The starting design is a 92-residue minibinder of four helices, with no reliably predicted placement on its target, a Caulobacteraceae transcriptional regulator with an XRE-family helix-turn-helix domain.

Target sequence, possibly a single domain: MGKTIYTGAQSVVAQCLIEARRKSGLTQVQVAALIDRPQSVISMIETGQRQVTVLEFVALMRAMGRDAAEAFATVADKIPENLEV

Starting binder sequence: SEKIKEYFEKRVEEIVEEKKEDIGEENAEEFRKELYKEAVEMMEELVKKYGLSEKEQIIYAVIIINALRQGKTKEERKRYYRLYVERMRRAQ

Here is the predicted structure of the unmutated complex.
């Protein structure tokens, strides 16, 4: 299986999640608690060490008070056109 | 505290603006009052039940606002509130 381009597409997703968390005023520990996961999961997603699943993205955005569909649209608009999956 | 009430006022206004098309502009002020009342009641319940410190109240105020933003009905908002509180309590 090939990997997604780490510095391009993965950083867009991580940046969107970091921005949503900052706007919510929550720490990584608090976000993790709200989705019932370890804090290290949030840290690894935000630093690009771990990919986020679609369900995790939905859960994270909802915990941060965001509409998941709008959040996906923002991510899609920012991902480079030449994406390999 | 006065800071928490000010936070609720600001965030509730944001929620009303986000949902204004769905609820209608003529209903916005009534909806704003409803959400603010729900936020205050939820915080009062938590302070009474758990004896929250000022620091804890700041954290739970964020949780309350997130629940109010997520739920479309009063019942849904209460369900999210209870779920988020339960999760935060287990993590402490």
């Amino acid at each position: 299986m090939g990997k997604t381009i780490y510095t391009g597409a993965q950083s867009v997703v991580a940046q969107c999640l970091i921005e949503a968390r900052r706007k919510s005023g929550l720490t990584q520990v608090q976000v993790a608690a709200l989705i019932d996961r370890p804090q290290s999961v949030i840290s690894m997603i935000e630093t690009g060490q771990r990919q986020v699943t679609v369900l995790e993205f939905v859960a994270l955005m909802r915990a941060m008070g965001r509409d998941a569909a709008e959040a996906f649209a923002t991510v899609a608009d920012k991902i480079p056109e030449n994406l390999e999956v | 505290s006065e800071k928490i009430k000010e936070y609720f006022e600001k965030r509730v206004e944001e929620i009303v603006e986000e949902k204004k098309e769905d609820i209608g502009e003529e209903n916005a002020e009534e909806f704003r009052k409803e959400l603010y009342k729900e936020a205050v009641e939820m915080m009062e319940e938590l302070v009474k039940k758990y004896g929250l410190s000022e620091k804890e109240q700041i954290i739970y105020a964020v949780i309350i606002i997130n629940a109010l933003r997520q739920g479309k009905t009063k019942e849904e908002r209460k369900r999210y509130y209870r779920l988020y509180v339960e999760r935060m309590r287990r993590a402490q």

All structures and binding effects described here are computed predictions, not experimental observations. Each trial applies substitutions to the incumbent, the best binder so far. Residues belong to the binder unless identified as the target's.

## Trial 1

The substitutions are p.Glu45Lys in helix 2 and p.Met88Tyr in helix 4, where neither original residue has an assignable contact. Computed binding goes down, and the starting design remains the incumbent. The variant also lacks a dependable placement, so contacts cannot explain the decline.

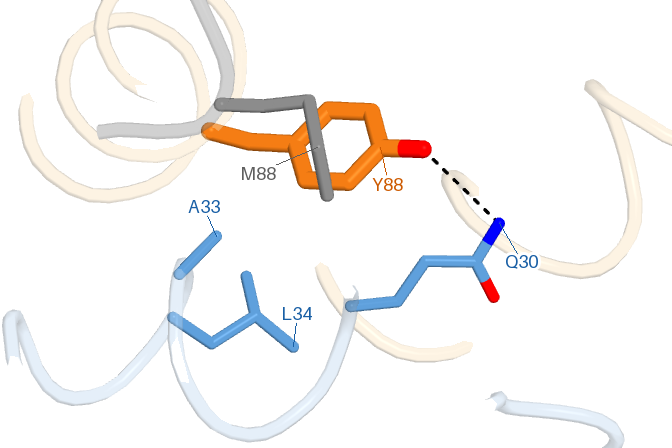
Close-up of p.Met88Tyr with target Gln30, Ala33 and Leu34, showing the old side chain in gray, the new in orange and target residues in blue. Here and below, any dashes link polar atoms that lie close in one sampled model; a bond that most other predictions lack is treated as absent in the text.

## Trial 2

Here p.Val62Leu lengthens a helix 3 side chain and p.Met88Asp adds a negative charge, both at sites with no known partner. The pair lowers computed binding and is dropped. No clear interface emerges to show why.

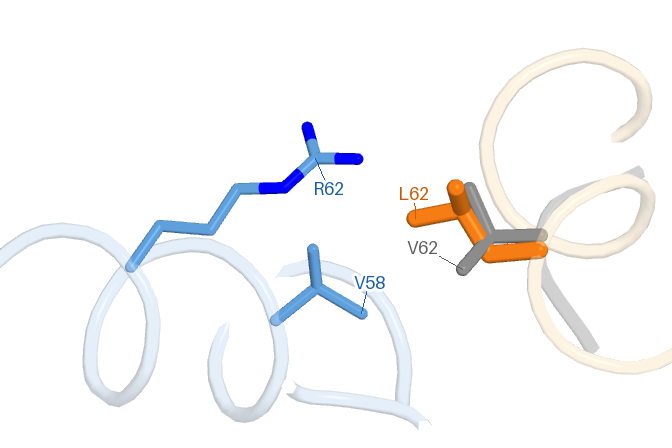
View of p.Val62Leu with target Val58 and Arg62, the old binder overlaid on the new pose.

## Trial 3

In helix 3, p.Ile59Trp puts a large aromatic group in place of an isoleucine whose contacts are undefined. Computed binding is essentially unchanged, and the incumbent stays. The placement remains uncertain.

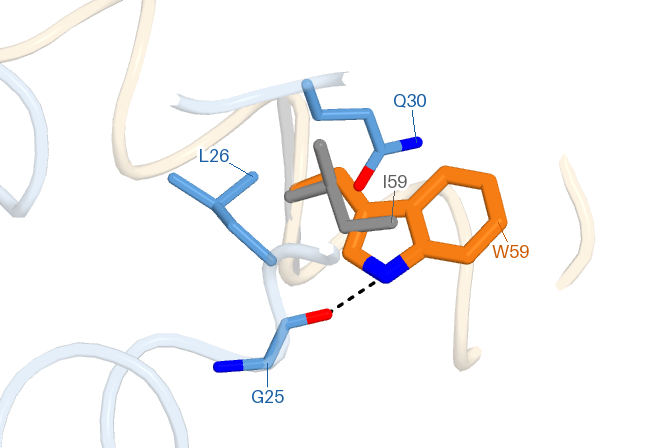
View of p.Ile59Trp with target Gly25, Leu26 and Gln30, the old binder overlaid on the new pose.

## Trial 4

This trial combines p.Val62Leu and p.Gln70Val in helix 3 with p.Tyr84Lys and p.Met88Thr in helix 4, all at positions without established contacts. Computed binding falls and the set is discarded, again without a trustworthy structure to interpret.

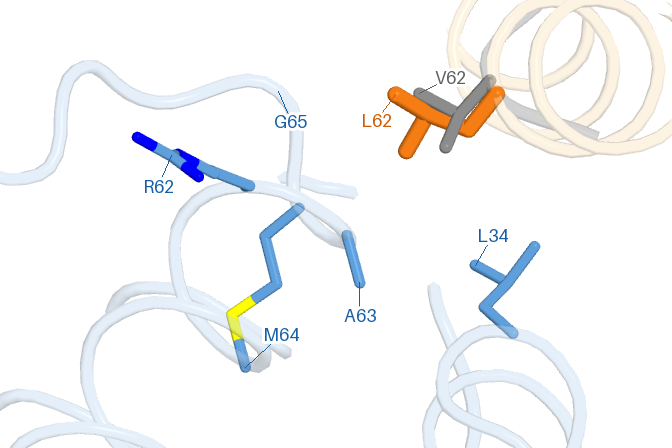
View of p.Val62Leu with target Leu34 and Arg62 through Gly65, the old binder overlaid on the new pose.

## Trial 5

The substitutions are p.Tyr7Ile in helix 1, p.Tyr36Leu in helix 2, and p.Val62Thr and p.Asn66Gly in helix 3. The old residues have no defined partners. Computed binding rises sharply, and all four enter the incumbent.

The binder now has a defined position: Thr62 rests against target Met64, and Gly66 grazes target Arg62 and Gly65. Ile7 and Leu36 make no lasting target contact. Removing the side chain at 66 may let helix 3 approach the target, although no substitution is tested alone.

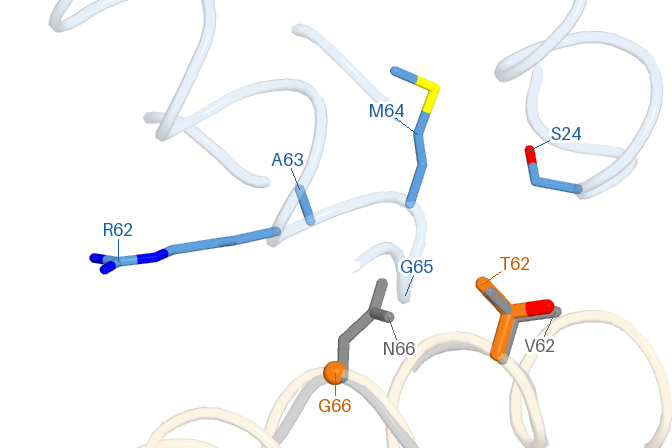
View of p.Val62Thr and p.Asn66Gly with target Ser24 and Arg62 through Gly65, the old binder overlaid on the new pose.

## Trial 6

In helix 3, p.Ile63Lys replaces a residue lying against target Leu34, and p.Gly66Pro replaces the glycine beside target Arg62 and Gly65. Computed binding drops steeply, and neither is kept. The placement becomes uncertain, plausibly because lysine brings charge into a hydrophobic contact, proline distorts the helix, or both.

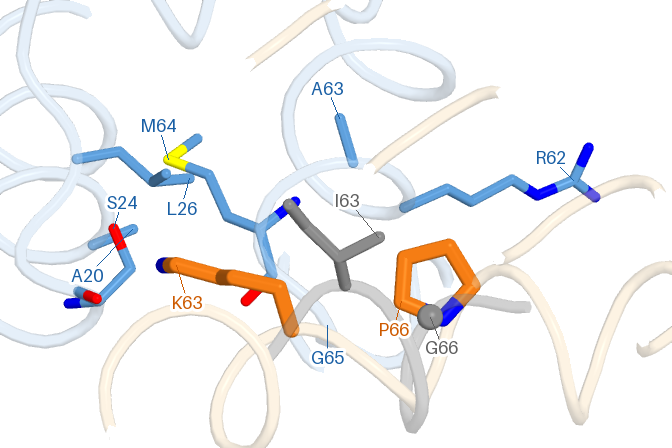
View of p.Gly66Pro and p.Ile63Lys with target Leu26 and Arg62 through Gly65, the variant overlaid on the earlier pose.

## Trial 7

The substitution p.Arg87Tyr changes a helix 4 arginine that contacts target Ala33 and Leu34 and hydrogen-bonds to the latter's backbone. A large fall in computed binding follows, so arginine stays. The variant cannot be placed reliably. A rigid ring probably cannot reproduce arginine's flexible reach to the backbone near the end of a target helix.

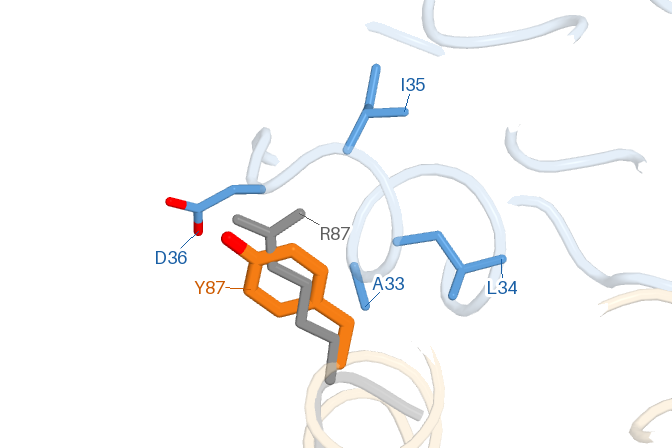
View of p.Arg87Tyr with target Ala33 through Asp36, the variant overlaid on the earlier pose.

## Trial 8

With p.Arg87Asn, the same partner of target Ala33 and Leu34 becomes a short, neutral amide. Computed binding again goes far down, leaving the incumbent in place. No dependable interface remains. Asparagine can donate hydrogen bonds, so length or positive charge likely matters too.

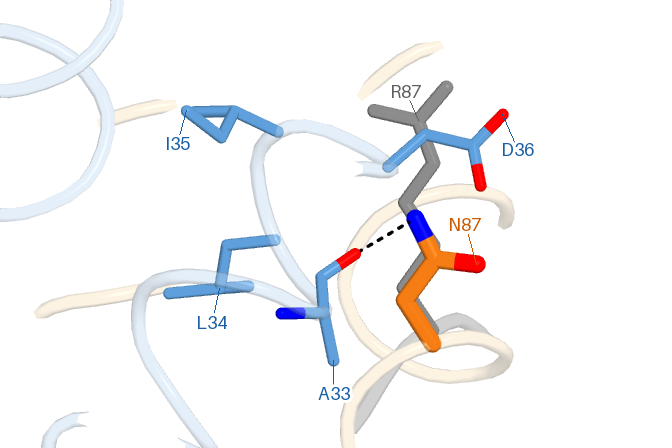
Close-up of p.Arg87Asn with target Ala33 through Asp36.

## Trial 9

In helix 3, p.Thr62Ala and p.Gln70Ser shorten the partners of target Met64 and Arg62, respectively. In helix 4, p.Tyr84Lys replaces a ring against target Leu34 and Ala63, while p.Met88Arg replaces a side chain against target Leu26, Gln30 and Leu34. Together they greatly reduce computed binding and are rejected. The docking is no longer defined. Charges beside the target leucines are a plausible cause, though lost helix 3 packing may contribute.

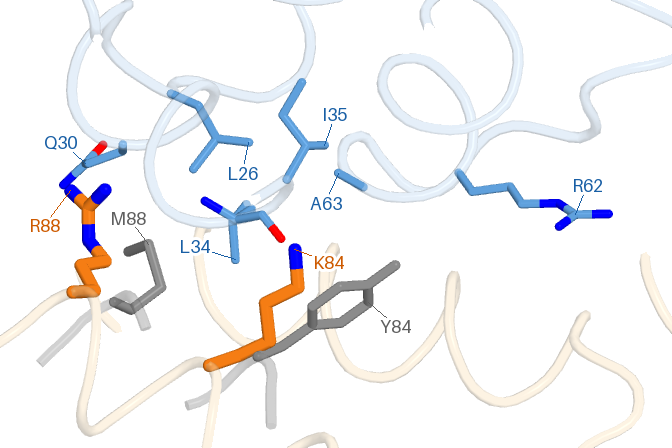
View of p.Tyr84Lys and p.Met88Arg with target Leu26, Gln30, Leu34 and Ala63, the variant overlaid on the earlier pose.

## Trial 10

Here p.Arg11Trp replaces a helix 1 residue hydrogen-bonded to the backbone of target Gly65. It accompanies p.Gln70Phe, facing target Arg62, and p.Arg87Glu and p.Met88Val, both at contacts with target Leu34. Computed binding declines heavily, and the incumbent stands. New contacts cannot be assigned. Losing Arg87 may be sufficient, given trials 7 and 8, but the effects are not separated.

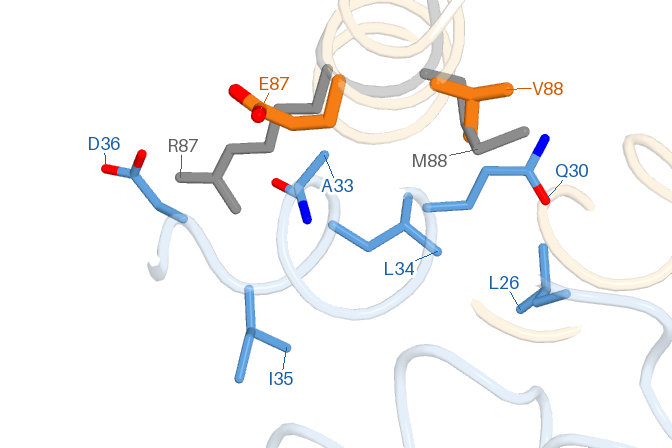
View of p.Arg87Glu and p.Met88Val with target Leu26, Gln30, Ala33 and Leu34, the variant overlaid on the earlier pose.

## Trial 11

The set is p.Glu18Tyr, p.Arg69Gln, p.Met88Thr and p.Gln92His. Glu18 in helix 1 lies near the like charges of target Asp67 and Glu70. Arg69 in helix 3 hydrogen-bonds to the target Gly65 backbone and contacts target Arg66 and Asp67. Met88 meets target Leu26, Gln30 and Leu34, while terminal Gln92 has no persistent partner.

Computed binding goes down sharply, and none is retained. The variant has no clear placement, perhaps because shorter residues at 69 and 88 cannot reach their partners.

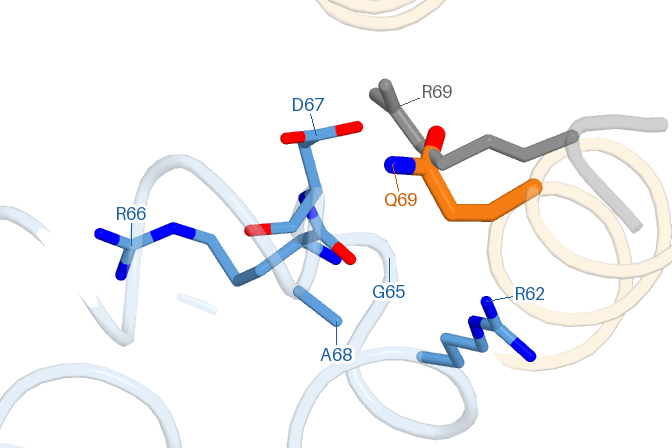
Close-up of p.Arg69Gln with target Gly65, Arg66 and Asp67.

## Trial 12

The substitution p.Ile59Pro alters a helix 3 residue that only brushes target Gly25 and Leu26. Computed binding goes up, and proline joins the incumbent. Pro59 sits against target Leu26, and Ala91 gains contact with target Gln30. Proline often disrupts helices, but its compact ring may let the binder settle closer here.

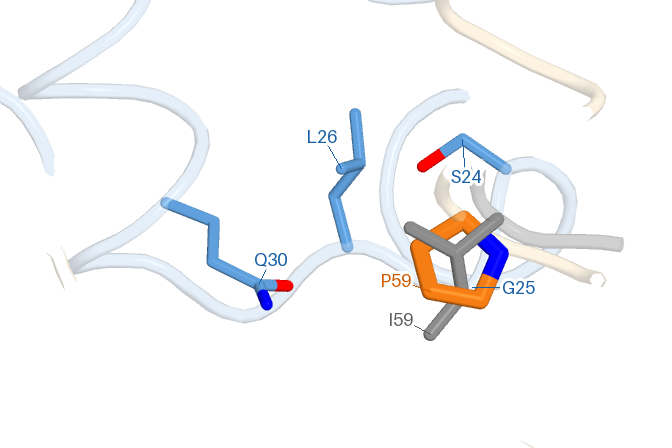
Close-up of p.Ile59Pro with target Ser24, Gly25, Leu26 and Gln30.

## Trial 13

In helix 3, p.Ile58Pro changes a light contact with target Ser24 and Gly25, and p.Ile65Val another with target Gly65. Alongside them, p.Arg69Lys replaces a hydrogen-bond donor to target Gly65, and p.Tyr84Phe trims the residue against target Leu34. Computed binding falls markedly, so the set is dropped.

Pro58 and Val65 remain marginal contacts, and Phe84 still meets target Leu34. Lys69 touches target Gly65 and Arg66 without the backbone hydrogen bond, while target Leu26 trades Pro59 for Thr62. The missing bond and shifted packing may both be responsible.

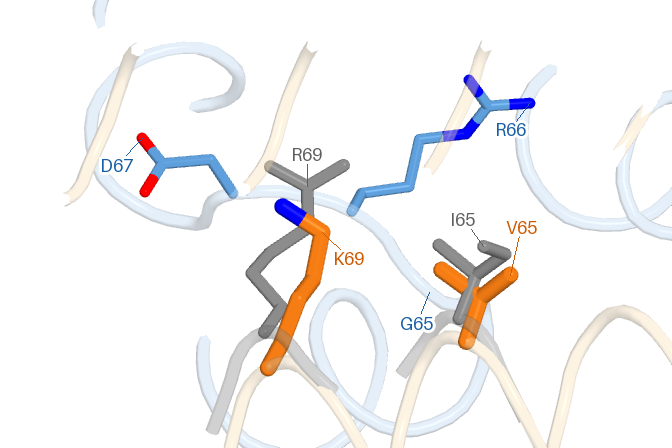
Close-up of p.Arg69Lys and p.Ile65Val with target Gly65, Arg66 and Asp67.

## Trial 14

With p.Gly66Lys, a long, charged side chain appears where glycine skims target Arg62 and Gly65. The result is much lower computed binding, and glycine stays. Lys66 contacts target Arg62 and Ala63, and Pro59 gains target Gly25. However, Gln70 loses target Arg62, Arg87 loses target Ala33, and Arg11 nears the like charge of target Arg66. The added bulk appears to displace the binder.

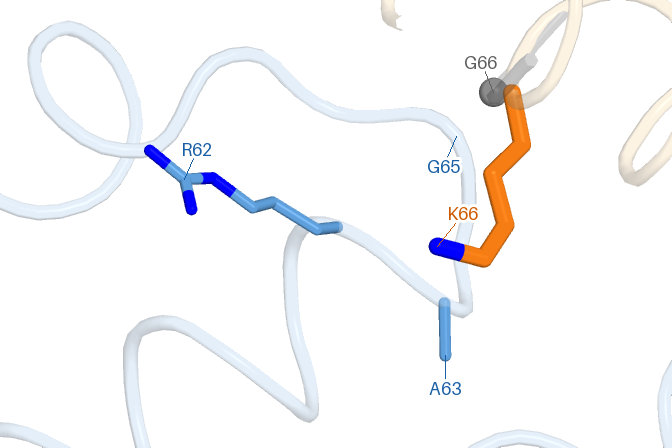
Close-up of p.Gly66Lys with target Arg62, Ala63 and Gly65.

## Trial 15

The substitution p.Tyr84Glu exchanges the ring against target Leu34 for a carboxylate. Computed binding drops greatly, and tyrosine is retained. The interface is no longer well defined, probably because a charged group is a poor partner for leucine.

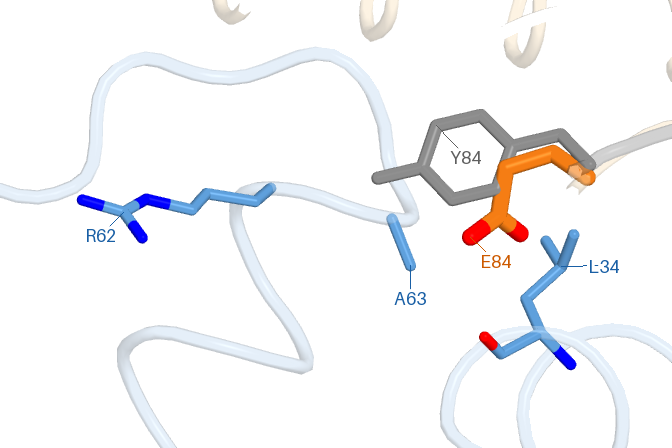
View of p.Tyr84Glu with target Leu34, Arg62 and Ala63, the variant overlaid on the earlier pose.

## Trial 16

Both p.Gly66Tyr and p.Gln70Glu change neighbors of target Arg62. They come with p.Arg87Trp, at the contact with target Ala33 and Leu34, and p.Ala91Tyr, where helix 4 meets target Val29 and Gln30. Computed binding goes down steeply, and the incumbent is unchanged. No reliable placement survives. Crowding by the rings and loss of Arg87 are both plausible causes.

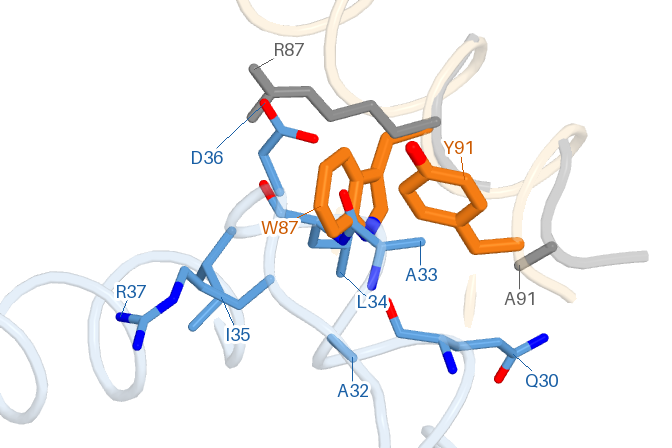
View of p.Arg87Trp and p.Ala91Tyr with target Gln30 and Ala32 through Arg37, the variant overlaid on the earlier pose.

## Trial 17

Here p.Glu18Gln neutralizes the residue near target Asp67 and Glu70, and p.Gly66Ala adds a methyl group beside target Arg62 and Gly65. The pair raises computed binding, and both are carried forward.

Gln18 hydrogen-bonds to target Asp67, Ala66 fits against target Ala63, and Gln70 gains a hydrogen bond to the target Arg62 backbone. Glutamine likely relieves repulsion, while alanine may fill a small gap and steady the helix. Their separate contributions are unknown.

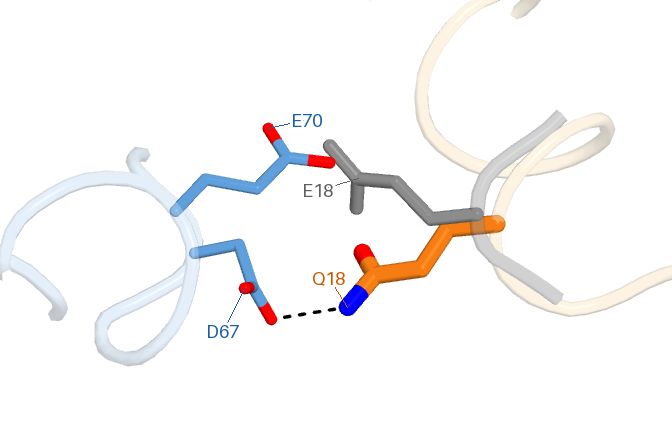
Close-up of p.Glu18Gln with target Asp67 and Glu70.

## Trial 18

The substitutions p.Ile63Lys and p.Tyr84Trp both replace partners of target Leu34. Computed binding decreases sharply, and neither is adopted. The variant's position is unresolved. As in trial 6, charge at 63 may spoil hydrophobic packing, although the larger ring could also interfere.

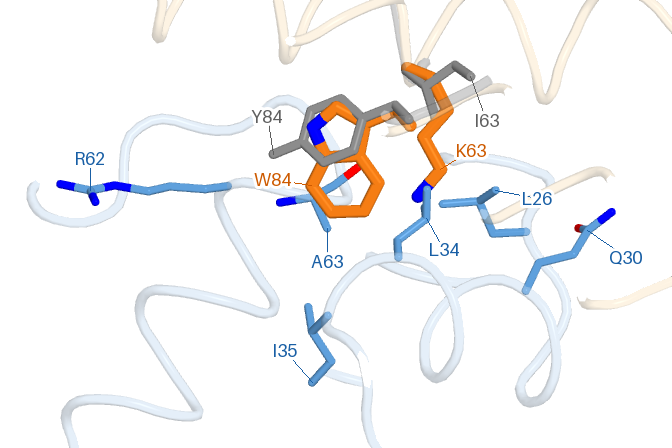
View of p.Tyr84Trp and p.Ile63Lys with target Leu26, Leu34 and Ala63, the variant overlaid on the earlier pose.

## The final design and what the predictions favor

The best design comes from trial 17, with a confidently predicted interface and computed binding far above the start. It carries p.Tyr7Ile, p.Glu18Gln, p.Tyr36Leu, p.Ile59Pro, p.Val62Thr and p.Asn66Ala.

Final binder sequence: SEKIKEIFEKRVEEIVEQKKEDIGEENAEEFRKELLKEAVEMMEELVKKYGLSEKEQIPYATIIIAALRQGKTKEERKRYYRLYVERMRRAQ

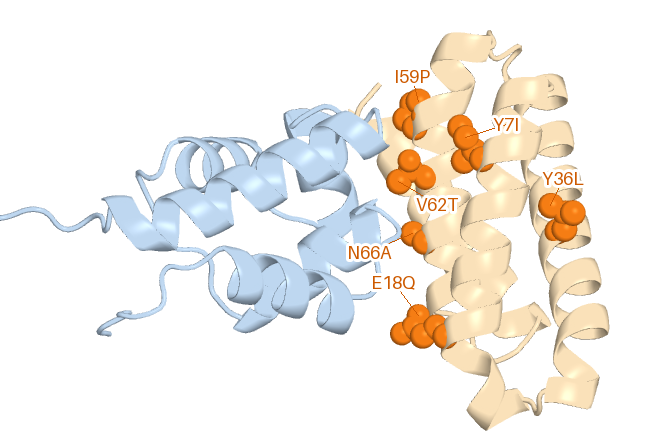
The whole final complex, with the target pale blue, the binder pale orange and side chains that differ from the start as orange spheres.

The predictions favor an interface carried mainly by helices 3 and 4. Largely nonpolar side chains, Pro59, Ile63, Tyr84 and Met88, cover target Leu26 and Leu34. Small residues sit alongside them: Thr62 contacts target Met64 and hydrogen-bonds to the target Ser24 backbone, Ala66 meets target Ala63, and Ala91 meets target Val29 and Gln30.

Long hydrogen-bond donors reach the target backbone, with Arg87 at target Leu34, Arg11 and Arg69 at target Gly65, and Gln70 at target Arg62. A neutral amide at 18 appears to suit target Asp67.

Single substitutions argue most directly against replacing Arg87, placing an acid at 84 or putting a long, charged residue at 66. Combined substitutions suggest, less firmly, that predicted binding also suffers from charge at 63 or 88 and from losing Arg69.